Designing a minibinder against FliS

A single tryptophan, the only one in its chain, lay among the hydrophobic helical surfaces of our site. It belonged to the target, the flagellar secretion chaperone FliS from Litorivicinus lipolyticus.

The target sequence: MTQTNDSGVAHVTGTLAAKAYSNVNVSSQSGASKSRLILMLLDGALARMGAGEAAIQRKDFEAKATNLTRAMDITLALKASLDMESGGKLARNLKNVYDFVERTLLLVIARNDLEKLAQCRLHLNTIREGWVTVVDSELNPG

The starting binder, 64 residues long: MSEDEIEEALESLKKFFKGLKKDNSDDKEESKKKIKEFKRVILGQKSPKELKDLLKKLSGDDDD

Predicted starting complex, target first:
Amino acid sequence: MTQTNDSGVAHVTGTLAAKAYSNVNVSSQSGASKSRLILMLLDGALARMGAGEAAIQRKDFEAKATNLTRAMDITLALKASLDMESGGKLARNLKNVYDFVERTLLLVIARNDLEKLAQCRLHLNTIREGWVTVVDSELNPG
Amino acid sequence: MSEDEIEEALESLKKFFKGLKKDNSDDKEESKKKIKEFKRVILGQKSPKELKDLLKKLSGDDDD
Repeated sequence: MTQTNDSGVAHVTGTLAAKAYSNVNVSSQSGASKSRLILMLLDGALARMGAGEAAIQRKDFEAKATNLTRAMDITLALKASLDMESGGKLARNLKNVYDFVERTLLLVIARNDLEKLAQCRLHLNTIREGWVTVVDSELNPG
Repeated sequence: MSEDEIEEALESLKKFFKGLKKDNSDDKEESKKKIKEFKRVILGQKSPKELKDLLKKLSGDDDD
């Protein structure tokens, strides 16, 4: 359990977080910190989908279920965090994409459908790329 | 959800995201407003601690 976390795999997410965190050296800017945490969640979900794809390709169905279930859990948490009460059309569109990813990942787990998994990755990456703009704006305000 | 519905949501999001990157001075304040809107909606009033707990789930809840 504890021994598998020290190689490079679990630390890939930690390394990405450290790089993003070290680029923000201003004092107590909580908004910048929260924005990077969201980016790490998006990147983590995408990384789990990539690991799930590789697991399907090698017929490691236990790793498939573990990784794709984790990606789905992250997607559900991101959906649950949305400000649906005052977020208007933006919130509804984000929810619709998260709903698509959640439902489609269940089908991927059941059917090993790599094309549907690629759709999940593409659509979540669209949100991720938009969010990168937010993170970049906090590094270079002005 | 039909393929048309998800495509409409994605196209609407892509247009919104293009507005975040506007670099001319006439649209600079609108881009900042859209960035603030996106932050408010996606963060949903979550604290850094709540977000770290979510990240812990991502990085391996099978390890401490």

The binder's second helix covered that tryptophan, W131. Its first helix crossed target L90, V97 and I127, and its third followed target L37 and L41. All structures were modelled and all binding effects scored by computer, with nothing measured.

Trial 1. We began with E37K+K39E+L43I+L51Q. Binder E37 touched target L90, K39 formed a salt bridge with target E138, and both leucines met target K34 and I38. The variant ranked far worse than the start. E39 now faced a like charge, Q51 kept only target L37, and K37 scarcely reached the target, while I43 retained its contacts. Repulsion and lost packing were plausible causes.

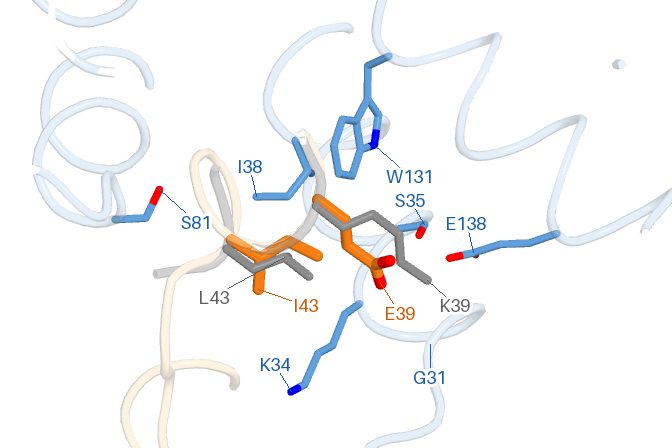
K39E+L43I near target K34, I38, W131 and E138, with old side chains gray, new ones orange and target residues blue. Each close-up shows one of several predicted models, with close polar atoms joined by dashes; a bond that most other predictions lack is treated as absent in the text.

Trial 2. L43Q+L54E replaced two leucines, the first against target K34, I38 and W131, the second against target L41 and A77. The predicted effect was neutral. Q43 made only a backbone hydrogen bond to target K34, and E54 kept target A77, suggesting that neither leucine was essential.

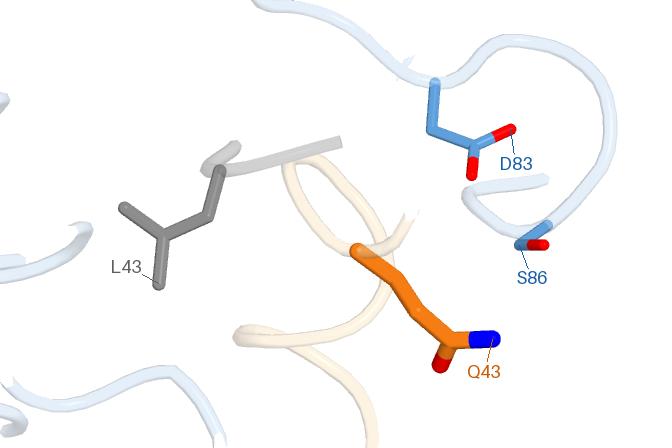
L43Q with target D83 and S86, the old binder superimposed on the new pose.

Trial 3. K39A+D63V changed the lysine beside target W131, V134 and E138, and a tail residue with no regular partner. The pair ranked about the same. A39 still touched target W131 and V63 stayed free, so the salt bridge appeared dispensable.

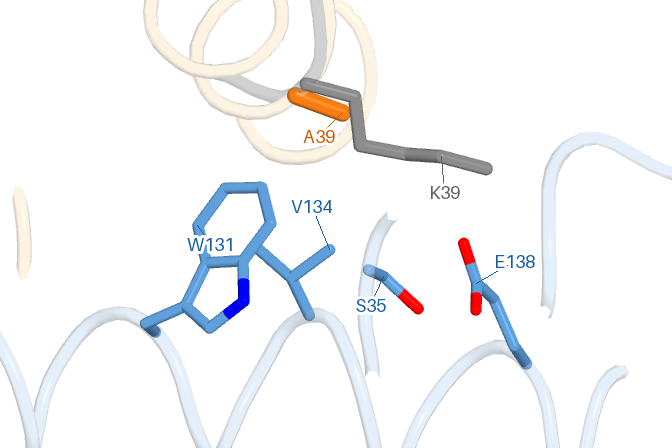
K39A beside target W131, V134 and E138.

Trial 4. Next came L13D+F17Y+K28R+K39R. In the first helix, L13 touched target N93 and L94, and F17 target T126, I127 and G130; the lysines bonded to target G142 and E138, respectively. The result was far inferior by the score. D13 lost target L94, Y17 lost target I127, and R28 disengaged, although R39 kept the salt bridge. Placing a charge against a hydrophobic surface probably contributed.

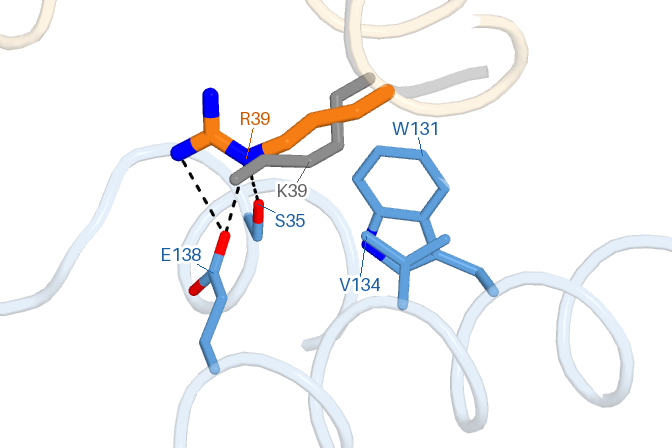
K39R among target S35, W131, V134 and E138.

Trial 5. M1L+I42L altered the first residue, beside target N96 and R103, and a second-helix residue contacting target S81 and W131. It was predicted to be neutral. L1 lost the bond to target R103, while L42 added target L82 and L94, with no net benefit.

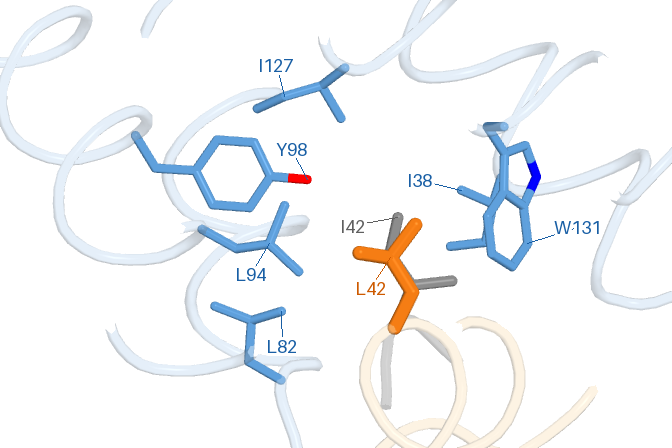
I42L near target L82, L94 and W131.

Trial 6. L51F+S59D fell in the third helix, where L51 rested on target K34, L37 and I38, and S59 grazed target R48. The ranking hardly moved. D59 reached target A17, and F51 kept the leucine's partners, as though another hydrophobic side chain served equally well.

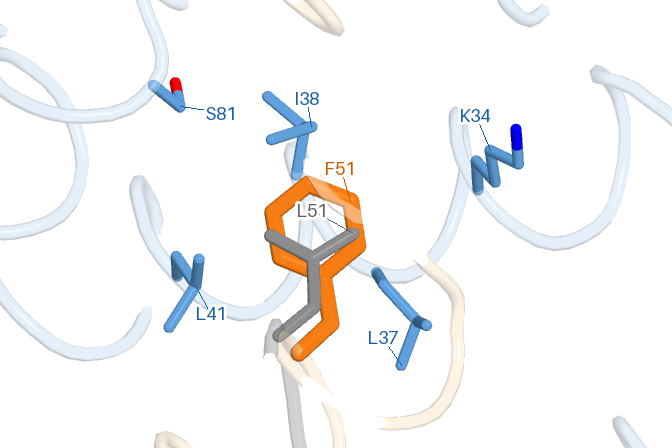
L51F against target K34, L37 and I38.

Trial 7. L20M+F38Y+R40H+L55H spanned all three helices. L20 touched target T133, F38 nestled among target L90, L94 and W131, R40 bonded to target D83 and S86, and L55 met target M40 and L41. The combination was comparable by the score. M20 added target G130, and H55 traded target L41 for L37. Y38 kept its packing and hydrogen-bonded to the backbone of target I127, while H40 retained both polar partners. Preserving those roles may explain the tolerance.

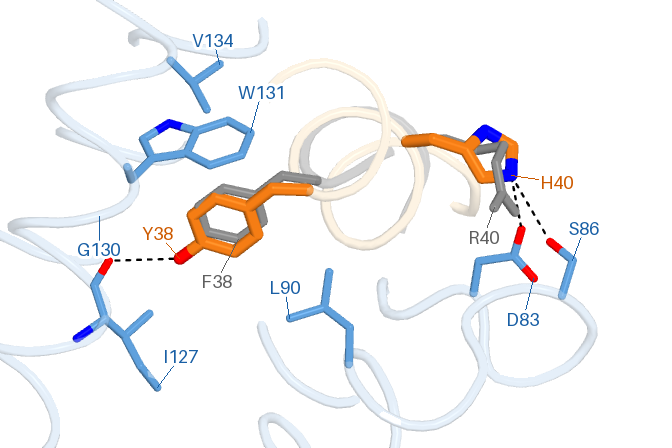
F38Y+R40H with target D83, S86, I127 and W131.

Trial 8. In F16K+F38E+V41Q+D63K, the first three original residues all touched target L90. F38 also met target W131, V41 shared a backbone hydrogen bond with target D83, and binder D63 was free. The predicted effect was strongly negative. The binder could not be placed reliably, leaving its new contacts unknown. Putting charged and polar groups into a hydrophobic cluster was the likeliest cause.

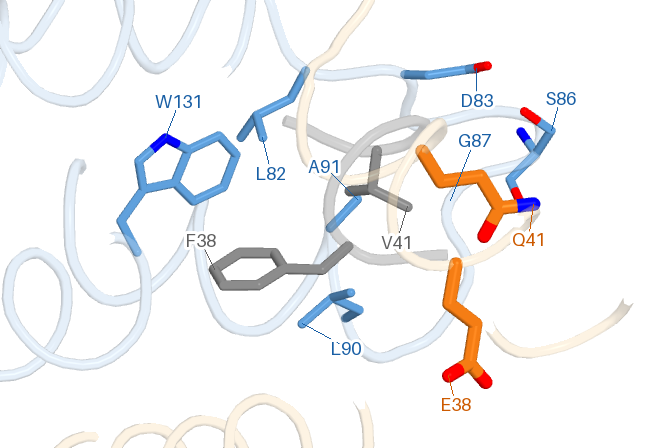
V41Q+F38E with target D83, L90, A91 and W131.

Trial 9. A9H+D63F enlarged a first-helix alanine beside target N93 and changed the free tail. The design ranked level with the start. H9 hydrogen-bonded to target N93 and N96, and F63 found target M40. The contacts did not explain why no gain followed.

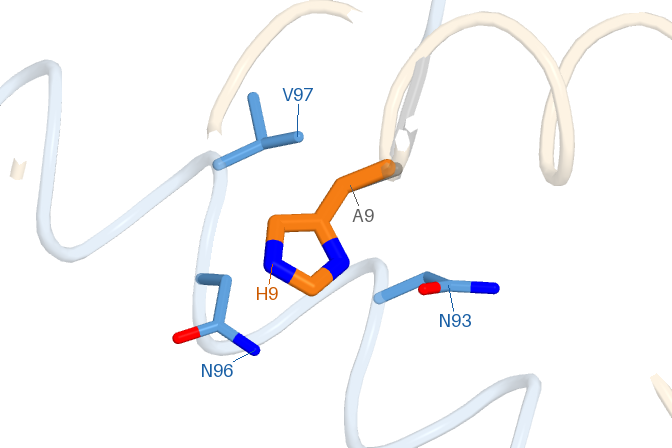
A9H beside target N93, N96 and V97.

Trial 10. I6L+L54I exchanged isomers, at position 6 against target V97 and F100, and at 54 against target L41 and A77. Predicted binding was essentially unchanged. Both kept their partners, suggesting that these surfaces accepted either branching pattern.

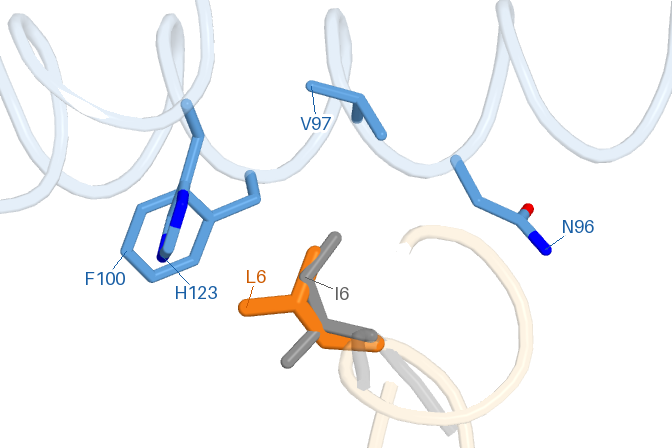
I6L against target V97 and F100.

Trial 11. F17T+R40Y replaced the ring lying on target T126, I127 and G130, and the arginine bonded to target D83 and S86. This variant was predicted to bind more weakly. T17 reached only target G130, and Y40 merely brushed target D83. Lost packing, lost polar bonds or both could have been responsible.

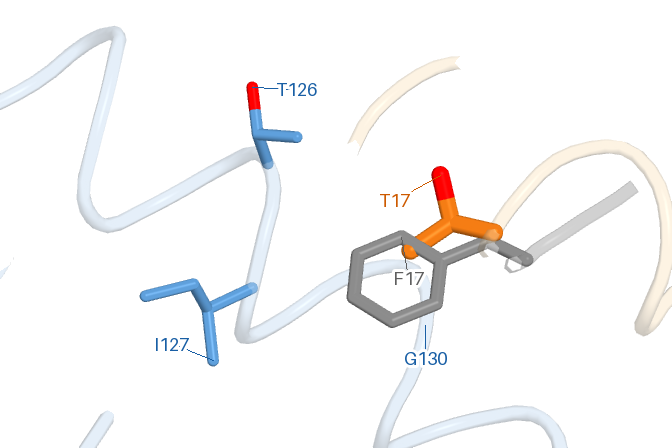
F17T beside target T126, I127 and G130.

Trial 12. R40H+K52D revisited that arginine, along with a third-helix lysine touching target L37. The predicted effect was neutral. D52 had no lasting contact, while H40 again hydrogen-bonded to target D83 and S86, apparently an adequate replacement for the salt bridge.

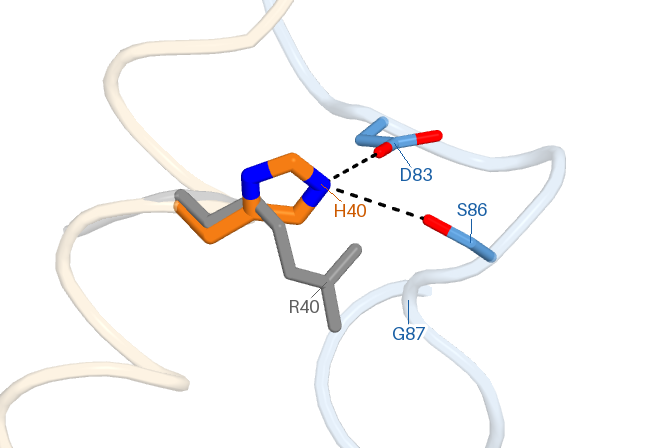
R40H near target D83, S86 and G87.

Trial 13. I42A+P48E changed the isoleucine on target W131 and a third-helix proline on target K34. The pair ranked better, and both substitutions were carried forward in the best design so far. A42 kept target W131 and its backbone bond to target S81, E48 hydrogen-bonded to target S33, and binder Q45 gained a backbone bond to target S81. The smaller alanine may have let the adjoining loop settle, but neither substitution was tested alone.

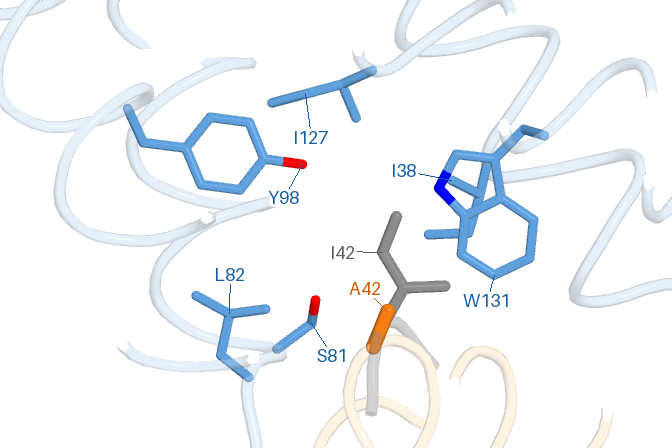
I42A among target I38, S81, L82 and W131.

Trial 14. On that background came A9Y+L13M+F17Y+L58E. A9 and L13 touched target N93, F17 lay on target T126, I127 and G130, and L58 met target G44, R48 and I74. The set was predicted to be strongly deleterious. Y9 shifted to target N96, M13 added target I127, and Y17 exchanged packing against that residue for hydrogen bonds to the target backbone. E58 lost target G44 but formed a salt bridge with target R48. Perhaps the new bonds did not repay the cost of removing polar groups from water.

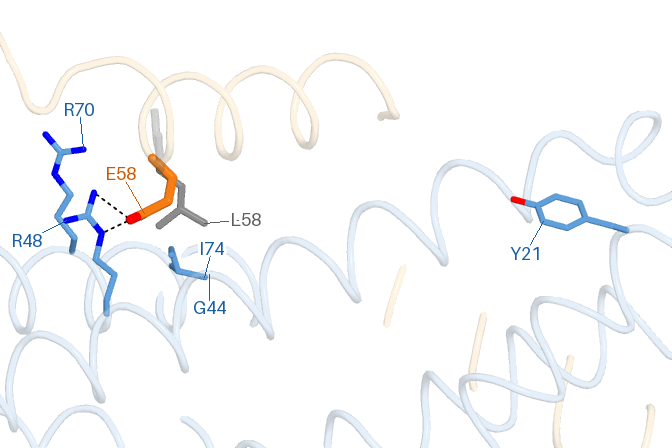
L58E among target G44, R48, R70 and I74.

Trial 15. L10Y+Q45L altered a first-helix leucine on target V97, H123 and T126, and the loop glutamine on target S81 and D83. It ranked alongside the best design so far. Y10 lost target V97 but hydrogen-bonded to target T126; L45 lost its backbone bond but added target L82. Gains and losses possibly cancelled.

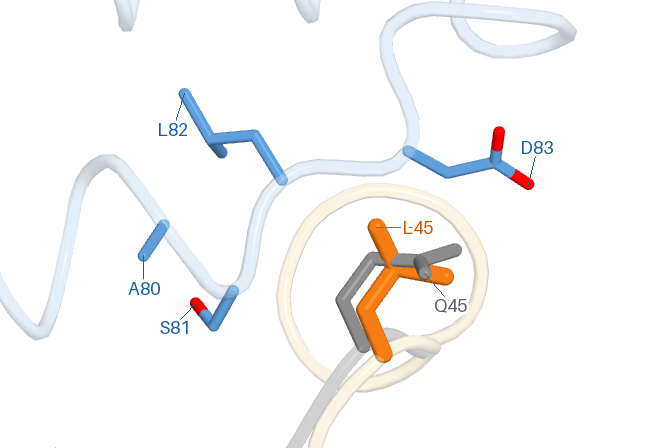
Q45L beside target S81, L82 and D83.

Trial 16. For A9Y+F16I+E37F+K52Y, the original partners were target N93 for A9, target L90 for F16 and E37, and target L37 for K52. The design ranked far worse. All those contacts survived, with Y9 adding target N96 and F37 adding target G87, so the contacts offered no clear explanation.

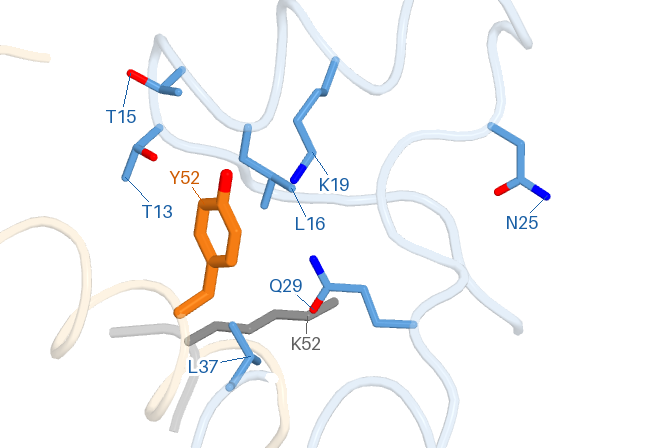
K52Y with target L16, K19, Q29 and L37.

Trial 17. I35R+L43S+L54K+S59V involved the second and third helices. I35 touched target V134, L43 met target K34, I38 and W131, L54 lay on target L41 and A77, and S59 grazed target R48. The variant was predicted to bind more tightly, and all four substitutions were kept. R35 added a hydrogen bond to target S137, and S43 retained target I38, W131 and the backbone bond to target K34. K54 gave up target L41, while V59 settled against target L41, G44 and I74. The new bond and hydrophobic packing may both have helped, though their shares could not be separated.

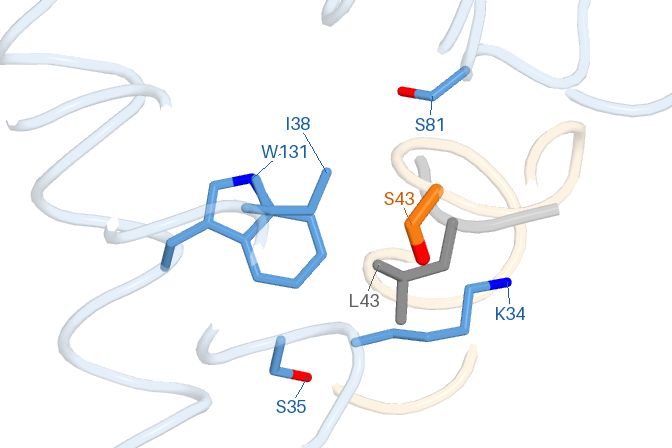
L43S near target K34, I38 and W131.

The best design overall carried I35R+A42 in place of I42, together with L43S+P48E+L54K+S59V. It ranked far better than the start, and its interface was predicted with confidence.

Its sequence: MSEDEIEEALESLKKFFKGLKKDNSDDKEESKKKRKEFKRVASGQKSEKELKDKLKKLVGDDDD

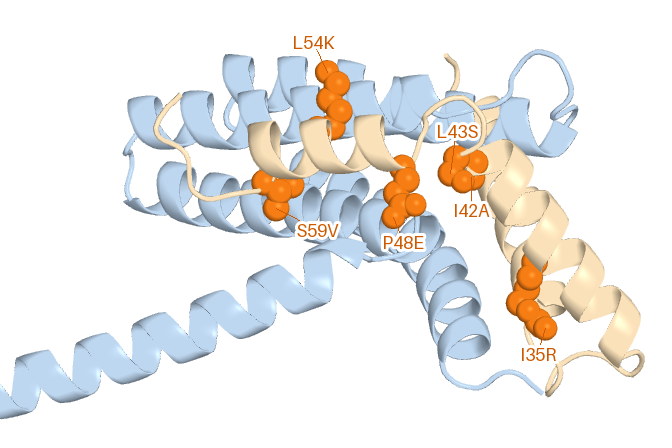
The final complex, with the target pale blue, the binder pale orange and side chains differing from the start as orange spheres.

What, then, did this target want? The predictions favored a hydrophobic core of binder L13, F16, F17, F38 and V41, spread across target L90, L94, I127 and W131, with tyrosine also tolerated at 38. They favored arginine or histidine at binder position 40 for target D83 and S86, and hydrophobic side chains at binder 51, 58 and 59. Small residues at 42 and 43, arginine at 35, glutamate at 48 and lysine at 54 accompanied the predicted gains, always in combination.

The predictions disfavored combinations that put charges into the core, made binder 51 or 58 polar, or set an acid opposite target E138. Every variant that replaced binder F17 or E37, or introduced A9Y, also ranked worse, which argued for caution there, although none of those substitutions was tested alone.